A nanobody against a DUF2141 domain-containing protein

The surface covered by this nanobody was a patch of strands and loops on a DUF2141 domain-containing protein from Sphingomonadales, mixing aromatic rings, prolines and charged side chains.

Target sequence: MTITIAGLRNDKGVVQYCAAPRGSAFPDCEGTGVISGSVPISGQSATITLPRLANGEWAIAVFHDRNANGELDTFAGIPREGYGFSRNPGFRPRAPRFDEAVIELAGNANIDIRMRYLF

Starting nanobody: EVQLVESGGGLVQPGGSLRLSCTTSTSFDYIYAMGWYRQAPGKQRELVASITIFGVKKYADSMKGRFTISRDNARNTVFLEMNNLTTEDTAVYYCNALPFLESGGVGQYWGQGTQVTVSS

Computed backbone of the complex, before any changes:
């Protein structure tokens, strides 16, 4: 699986990702069978390569991770950074459900994720 | 409106442990991140720990190794486990939540706080 990330605001920090199988606690990246990692940013894009994913149903979550700054107007040391999900679901005031982001993997796949920023 | 209720504070001896809980009035599906802050008398409120919907945890440097944040999505509850407590950990501990917002939206929710006192 190759994932292309577009719409990053800048090249600071990294993109962190998780690939979650059906039955996991998506978008929580700590579940059993969840594959996670980070990739560098080039310009306003990044590429994630997962050549060894098993066939089946997966949902992908990504976020633009920067160092915490610790200011009171930033939430708990988390920068107001971007996030994205496979299938690019429209904005809702909630996290997407697994079925809103699910990709059926059979062999190789190329997917595009567009970043959305909270602030 | 999201309401946050903290519990689990109290009096503990130095070297002791406490577990704080914070229950939200809404499903965690609507919450991007949860956090704990504390405020000692005469001091500014400071970050203790945070956790995102992705499970990413962050801690203030002075809390690393002693404090653990976790959450239980089924019970809409976030926890702070505090170990090896010292008198310097005496403070009111506040739960905080950042909901999902549209671009340009602003909003955080705070609990009323729970007192932690470390004294022999």
């Amino acid at each position: 699986m190759t994932i292309t990330i577009a719409g990053l605001r800048n090249d600071k920090g990294v993109v962190q990702y998780c690939a979650a199988p059906r039955g996991s606690a998506f978008p929580d990246c700590e579940g059993t069978g969840v594959i996670s990692g980070s990739v560098p940013i080039s310009g306003q894009s990044a590429t994630i390569t997962l050549p060894r994913l098993a066939n089946g149903e997966w949902a992908i979550a990504v976020f633009h991770d920067r160092n915490a700054n610790g200011e009171l107007d930033t939430f708990a040391g988390i920068p107001r950074e971007g996030y994205g999900f496979s299938r690019n679901p429209g904005f809702r005031p909630r996290a997407p459900r697994f079925d809103e982001a699910v990709i059926e993997l059979a062999g190789n796949a190329n997917i595009d994720i567009r970043m959305r920023y909270l602030f | 409106e999201v309401q946050l209720v903290e519990s689990g504070g109290g009096l503990v001896q130095p070297g002791g442990s406490l577990r704080l809980s914070c229950t939200t009035s809404t499903s965690f599906d609507y919450i991007y991140a949860m956090g704990w802050y504390r405020q000692a008398p005469g001091k500014q409120r400071e970050l203790v720990a945070s956790i995102t919907i992705f499970g990413v945890k962050k801690y203030a440097d002075s809390m690393k190794g002693r404090f653990t944040i976790s959450r239980d999505n089924a019970r809409n509850t976030v926890f702070l486990e505090m170990n090896n407590l010292t008198t310097e950990d005496t403070a009111v501990y506040y739960c905080n939540a950042l909901p999902f917002l549209e671009s340009g939206g602003v909003g955080q929710y705070w609990g009323q706080g729970t007192q932690v006192t470390v004294s022999s």

Every structure and outcome here was computed rather than measured. Numbering runs sequentially along each chain, not by an antibody scheme. Each round altered the incumbent, the best design so far, and was compared with it. Substituted residues are always the binder's, and the partners they touched are the target's.

1. The opening round combined Y30R, F54Y and N96S. Tyr30 had rested on Arg94, Phe54 in CDR2 had sat among Pro27, Ala61, Phe63, Tyr83 and Phe85, and Asn96 had no steady partner. The variant sharply reduced predicted binding. No reliable pose emerged. Arginine facing arginine, or a hydroxyl in a greasy pocket, could have been responsible.

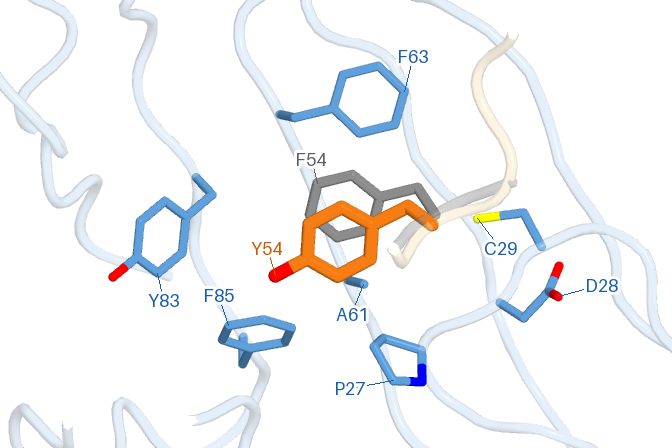
F54Y overlaid on the earlier pose near Pro27, Phe63 and Phe85, with the old side chain gray, the new orange and target residues blue. The close-ups each come from a single predicted structure, whose polar contacts are dashed; the text counts only contacts that most of the models share.

2. Next came G55H, A97S and F100L. Gly55 had grazed Asp28 and Glu30, Ala97 lacked a regular contact, and Phe100 in CDR3 had lain against Tyr83, Pro93, Arg94 and Ala95. With these in the binder, predicted affinity fell. The placement became uncertain, perhaps because leucine lacked a flat ring to cover that patch.

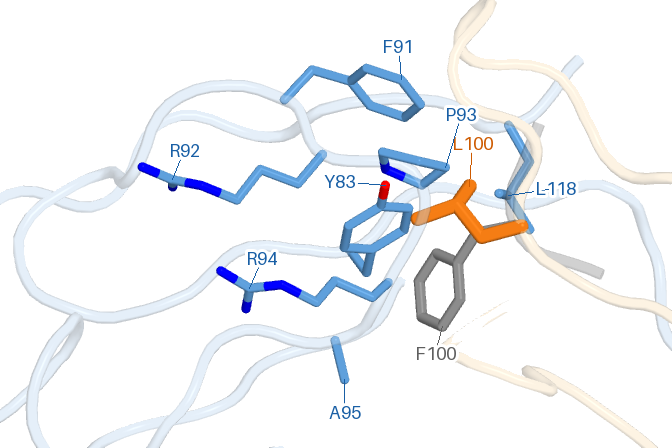
F100L overlaid on the earlier pose, beside Tyr83, Pro93 and Arg94.

3. G35L and N96T changed residues without steady partners, while F100V replaced the same ring beside Tyr83 and Pro93. The direction of predicted binding was downward. Again no pose was dependable. Valine may have been too short, though its companions could also have contributed.

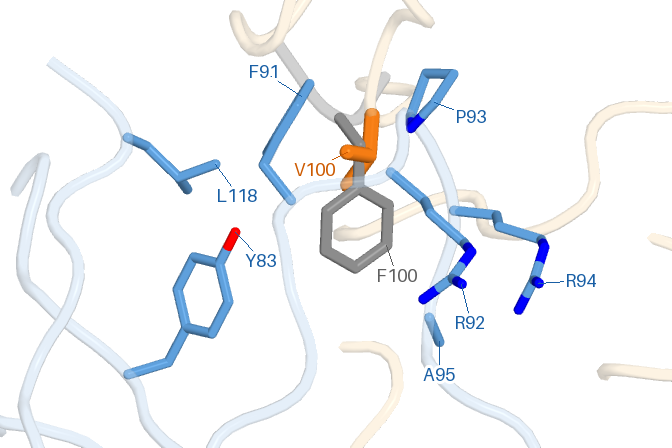
F100V overlaid on the earlier pose, near Tyr83 and Pro93.

4. This round joined D29G, A33K and Q108P. Asp29 had made a backbone hydrogen bond with Ala95, while Ala33 had brushed Ile78 and Gln108 had brushed Phe75. The set yielded a much looser binder in prediction, with no settled pose. Glycine and proline may have disturbed the loops, or lysine may have crowded the interface.

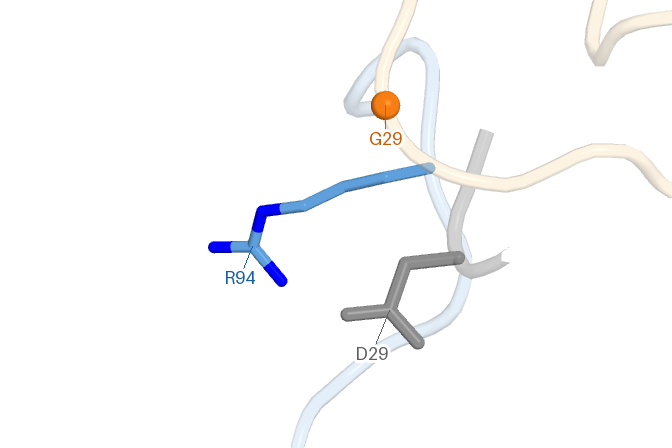
D29G overlaid on the earlier pose, next to Arg94.

5. D29W, N96D and E102R replaced the aspartate bonded to Ala95, the unengaged asparagine and a glutamate lying on Phe91. Predicted binding was essentially unaffected, and the incumbent stayed. Trp29 kept the backbone bond and lay against Pro27 and Ala95, Asp96 grazed Ala76, and Arg102 met Phe119. Gains and losses may have cancelled.

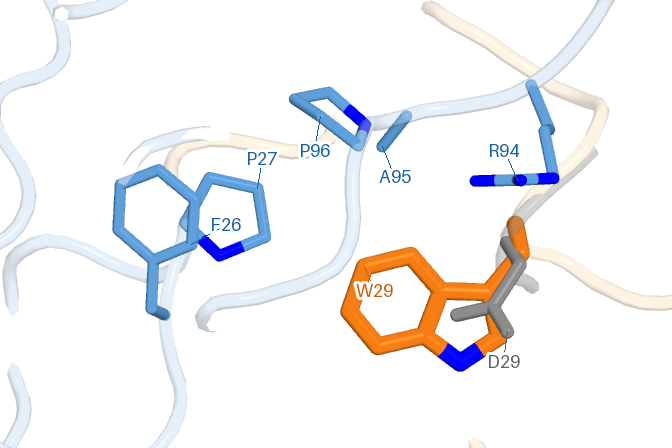
D29W with the target's Pro27, Arg94 and Ala95.

6. A33Q, K58Y and F100Y followed. Ala33 had skimmed Ile78, Lys58 had formed a salt bridge with Asp65, and Phe100 had covered Tyr83 and Pro93 through Ala95. The combination was strongly affinity-reducing in the model and could not be placed reliably. Losing the charge pair was one plausible cause.

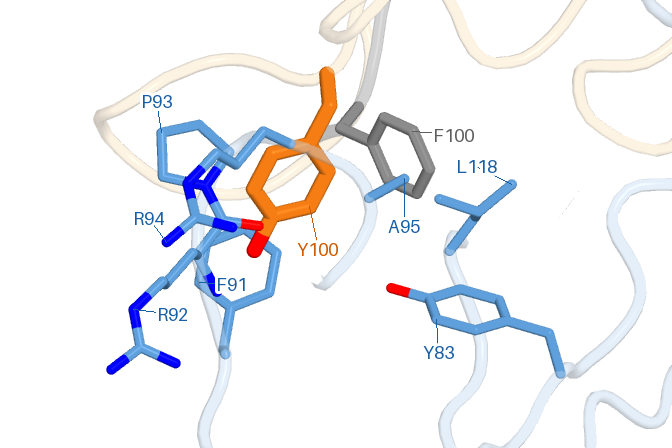
F100Y overlaid on the earlier pose, near Tyr83 and Arg94.

7. I53F, G55F and F100W each added bulk. Ile53 had touched Pro27, Gly55 had hardly reached Asp28 and Glu30, and Phe100 had occupied the patch beside Tyr83. The variant improved predicted binding and became the incumbent. Phe53 reached Tyr83, Phe85 and Ala95 as well as Pro27, and Phe55 lay on Asp28 and Glu30. Trp100 hydrogen-bonded to Tyr83 and spread across Phe91, Pro93, Arg94, Ala95 and Leu118. The binder's Lys57 also paired with Glu30, although its Phe54 left Ala61 and Phe85. Broader coverage probably helped, but no substitution could take sole credit.

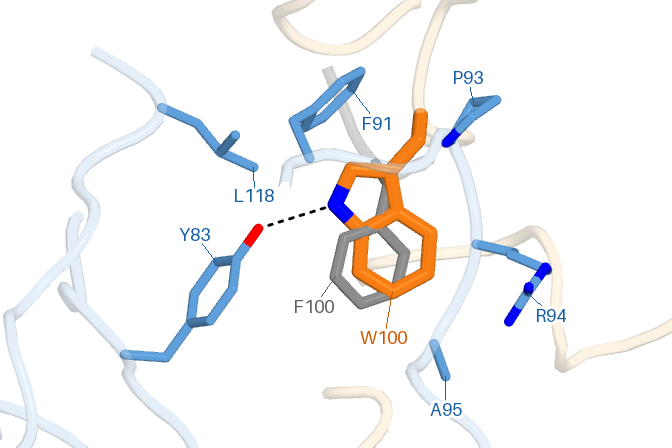
F100W among Tyr83, Phe91, Pro93 and Leu118.

8. Y30F, F55N and Y59R altered the tyrosine on Arg94, the ring on Asp28 and Glu30, and a tyrosine grazing Glu71. With them in place, predicted affinity dropped. Phe30 kept Arg94, Asn55 hydrogen-bonded to Asp28, and Arg59 found no steady partner. However, the binder's Trp100 lost Phe91 and its bond to Tyr83, which may have outweighed the new polar contact.

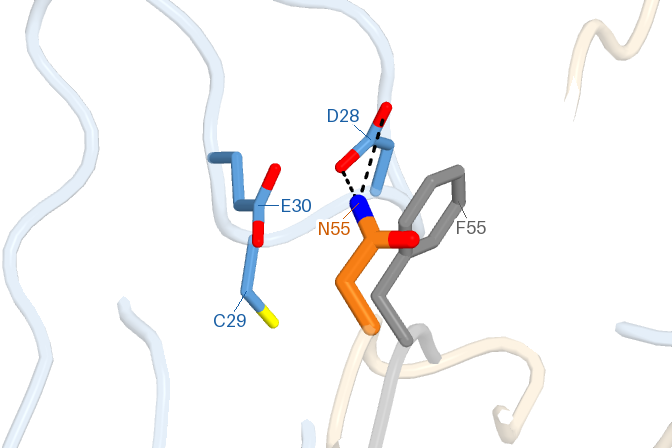
F55N beside Asp28 and Glu30.

9. Y30L, Y32F and F53D came together. Tyr30 had touched Arg94, Tyr32 had touched Tyr83 and Leu118, and Phe53 had nestled among Pro27, Tyr83, Phe85 and Ala95. Predicted binding went steeply downward, leaving no trustworthy pose. Burying aspartate among nonpolar groups was the likeliest cost.

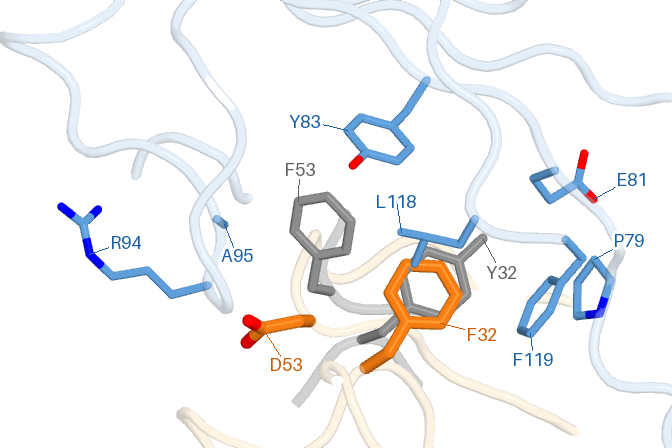
F53D and Y32F, with Tyr83, Ala95 and Leu118.

10. K58R, Y59R and W100F changed the lysine bridging Asp65 and Glu81, the tyrosine near Glu71, and the tryptophan bonded to Tyr83. They yielded a far looser modelled binder. Arg58 kept only Asp65, Arg59 stayed unengaged, and Phe100 lost both Phe91 and the hydrogen bond. Phenylalanine has no ring NH to donate, which probably mattered.

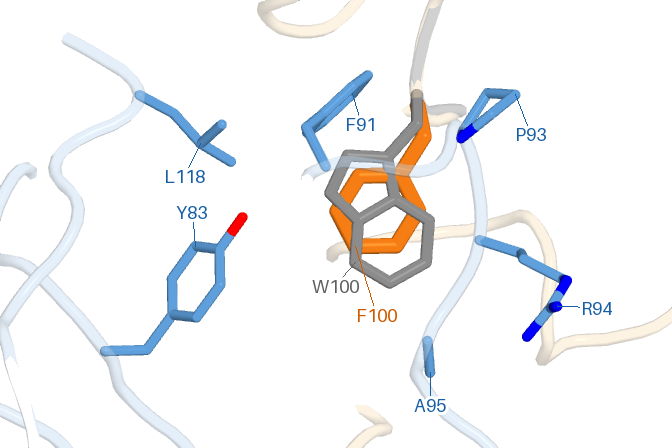
W100F with Tyr83, Phe91 and Pro93.

11. W100V alone replaced the indole that had bonded to Tyr83 and stretched from Phe91 to Leu118. Predicted binding suffered badly, and no convincing pose remained. This isolated position 100 as important, presumably because valine offered neither the breadth nor the hydrogen bond.

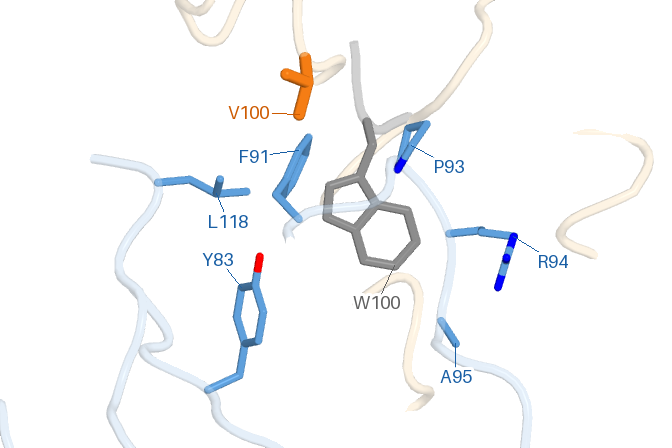
W100V beside Tyr83, Phe91 and Leu118.

12. F55M, K57H and L101Q were next. Phe55 had covered Asp28 and Glu30, Lys57 had paired with Glu30, and Leu101 had brushed Phe91 and Pro93. The set was affinity-reducing in prediction. Met55 kept only Glu30, His57 scarcely reached it, and Gln101 met Leu118. The pose shifted and the binder's Trp100 lost its Tyr83 bond, possibly because the weakened hold around Glu30 let the nanobody slide.

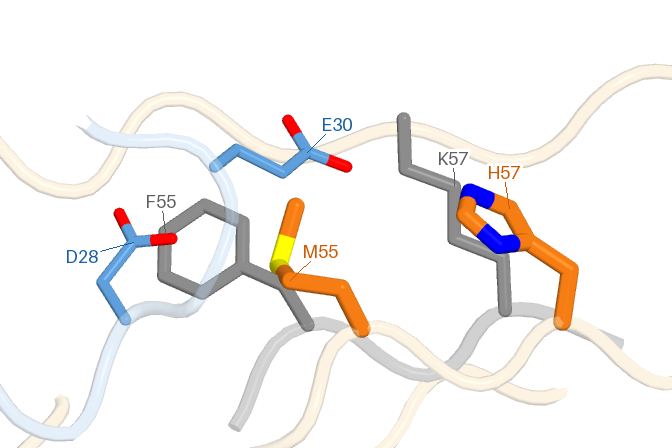
F55M and K57H near Asp28 and Glu30.

13. D29Y alone changed the CDR1 residue whose backbone bonded to Ala95. It greatly reduced predicted binding. Yet Tyr29 kept that bond, lay against Arg94, Ala95 and Arg97, and added hydrogen bonds to the target's backbone. The binder's Trp100 lost its bond to Tyr83, a possible cost. Bulk alone was a poor explanation, since tryptophan had been tolerated here in round 5, in a different background.

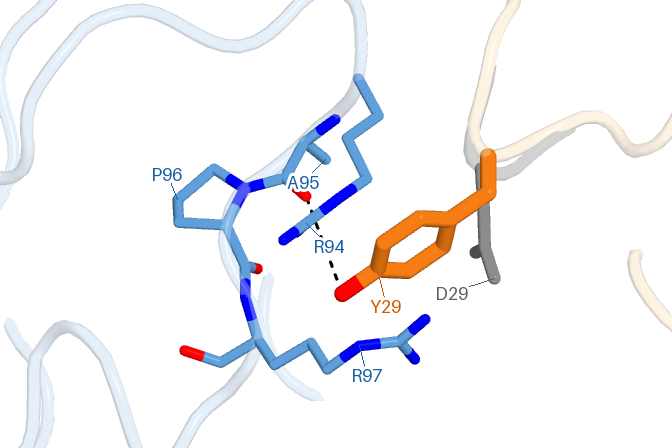
D29Y with Arg94, Ala95 and Arg97.

14. D29K reversed the charge of that same partner of Ala95. With lysine in the binder, predicted affinity plunged, and the pose could not be resolved. Repulsion from the target's nearby Arg94 and Arg97 was plausible, although it would not explain the tyrosine result.

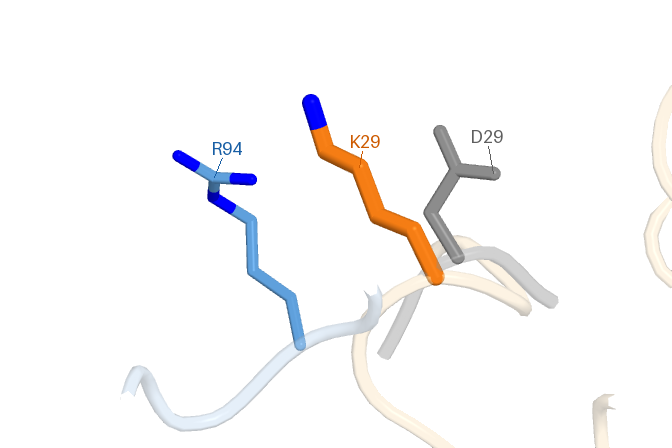
D29K beside Arg94.

15. V106K replaced a CDR3 valine that had only skimmed Leu118 and Phe119. The predicted direction was sharply downward. Lys106 found no steady partner, and the binder's Trp100 lost Phe91 and its Tyr83 bond. The lysine may have unsettled the loop, though its own contacts did not explain so large a loss.

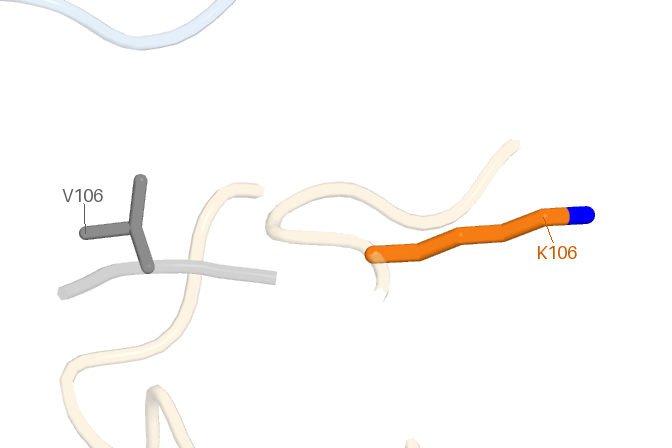
V106K with the old binder overlaid on the new pose, and no target residue close enough to draw.

16. F28L, F54L and L98I all kept their positions nonpolar. Phe28 had lacked a steady partner, Phe54 had by now been resting on Phe63, and Leu98 had touched Ile78. The set yielded a tighter predicted binder, which became the incumbent. Leu54 reached Pro27, Phe63 and Phe85, while Leu28 stayed unengaged and Ile98 kept Ile78. The binder's Glu102 also gained Pro93. Leucine may have fitted better beside the enlarged residue 53, but it was not tested alone.

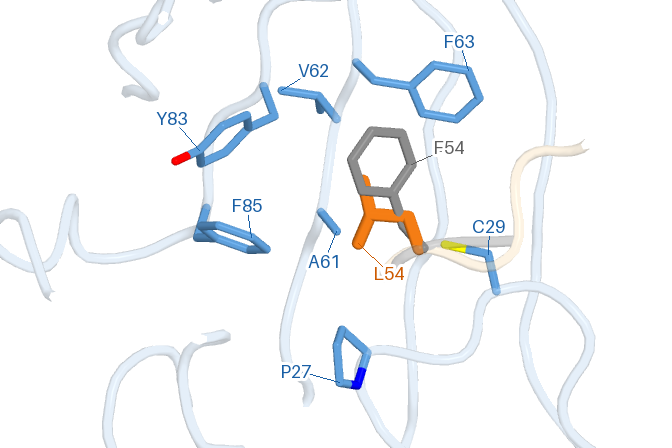
F54L among Pro27, Phe63 and Phe85.

17. Y30W, Y59W and W100Y exchanged aromatics. Tyr30 had lain on Arg94, Tyr59 had no regular contact, and Trp100 had bonded to Tyr83. Predicted binding suffered heavily. Trp30 moved to Pro93, Trp59 stayed unengaged, and Tyr100 lost Ala95 and the hydrogen bond. Its hydroxyl apparently could not stand in for the indole NH.

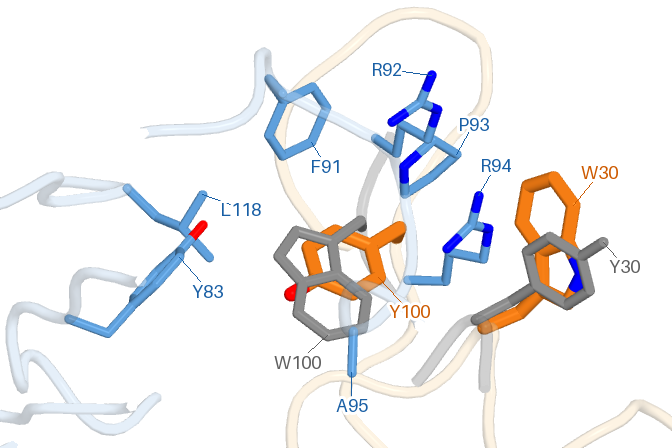
W100Y and Y30W, with Tyr83, Pro93 and Arg94.

18. Y30R, F53W and Y59F replaced the ring on Arg94, the ring among Pro27, Tyr83, Phe85 and Ala95, and the unengaged tyrosine. The variant was strongly affinity-reducing in the model. Arg30 merely grazed Pro93, Trp53 traded Pro27 for Arg94, and Phe59 found no partner. The binder's Leu54 lost Pro27 and its Trp100 lost the Tyr83 bond, suggesting that the larger ring displaced its neighbours, though charge repulsion at position 30 was also possible.

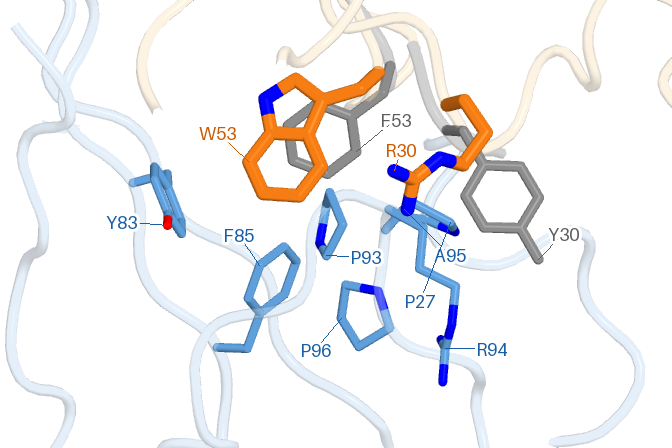
F53W and Y30R near Pro27, Tyr83 and Arg94.

19. Q108E put a negative charge on a CDR3 residue that had brushed Ala76 and Ile78. It improved predicted binding and was carried forward. Glu108 only just reached Arg80, while the binder's Tyr32 gained Arg80, its Tyr37 gained Ile78 and its Gln44 gained Phe75. Attraction to the arginine may have helped seat that target loop, although no salt bridge appeared.

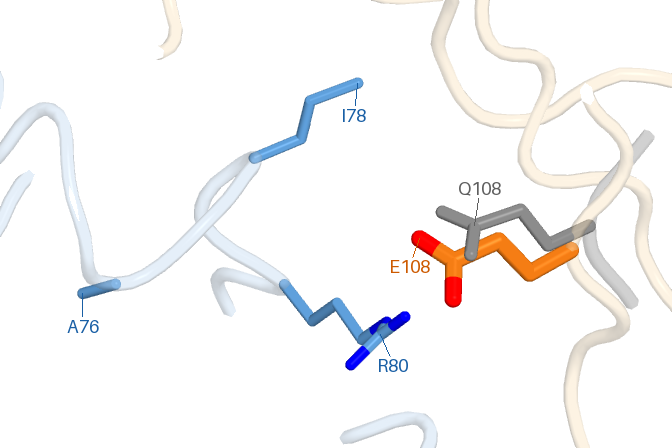
Q108E with Ala76, Ile78 and Arg80.

The best design overall came from round 19 and carried F28L, I53F, F54L, G55F, L98I, F100W and Q108E. Its modelled interface was confident, and its predicted binding was far better than at the start.

Final nanobody: EVQLVESGGGLVQPGGSLRLSCTTSTSLDYIYAMGWYRQAPGKQRELVASITFLFVKKYADSMKGRFTISRDNARNTVFLEMNNLTTEDTAVYYCNAIPWLESGGVGEYWGQGTQVTVSS

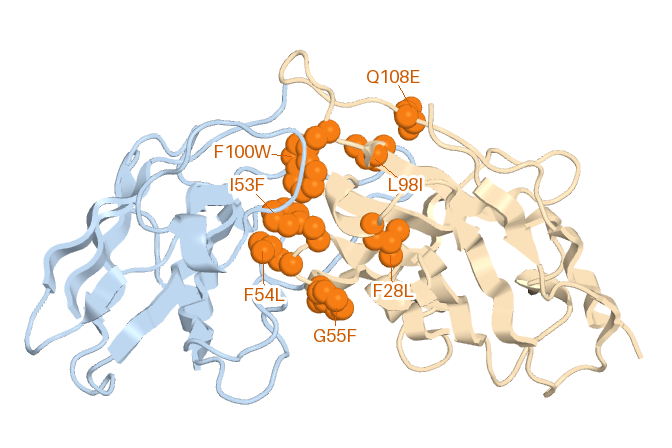
The final complex, with the target pale blue, the binder pale orange and side chains differing from the start as orange spheres.

The predictions favored tryptophan at binder position 100, covering the target's Phe91, Pro93, Arg94, Ala95 and Leu118 and hydrogen-bonding to Tyr83. That bond disappeared in many weaker variants, even when the substitutions lay elsewhere. In CDR2 they favored Phe53 and Leu54 against the nonpolar patch around Pro27, Phe63 and Phe85, with Phe55 over Asp28 and Glu30, although these arrived in groups.

Around that core, the favored design placed Lys57 and Lys58 opposite the target's Glu30 and Asp65, and Glu108 near its Arg80. It kept Asp29 bonded to the backbone of Ala95 and Tyr30 on Arg94, while framework residues Tyr37 and Leu47 held the target loop around Ile78.

The clearest things to avoid, by prediction, were valine at binder position 100, lysine or tyrosine at 29, and lysine at 106. Combined substitutions also argued, less firmly, against other replacements for Trp100, charge or extra bulk at 53, and giving up either CDR2 lysine.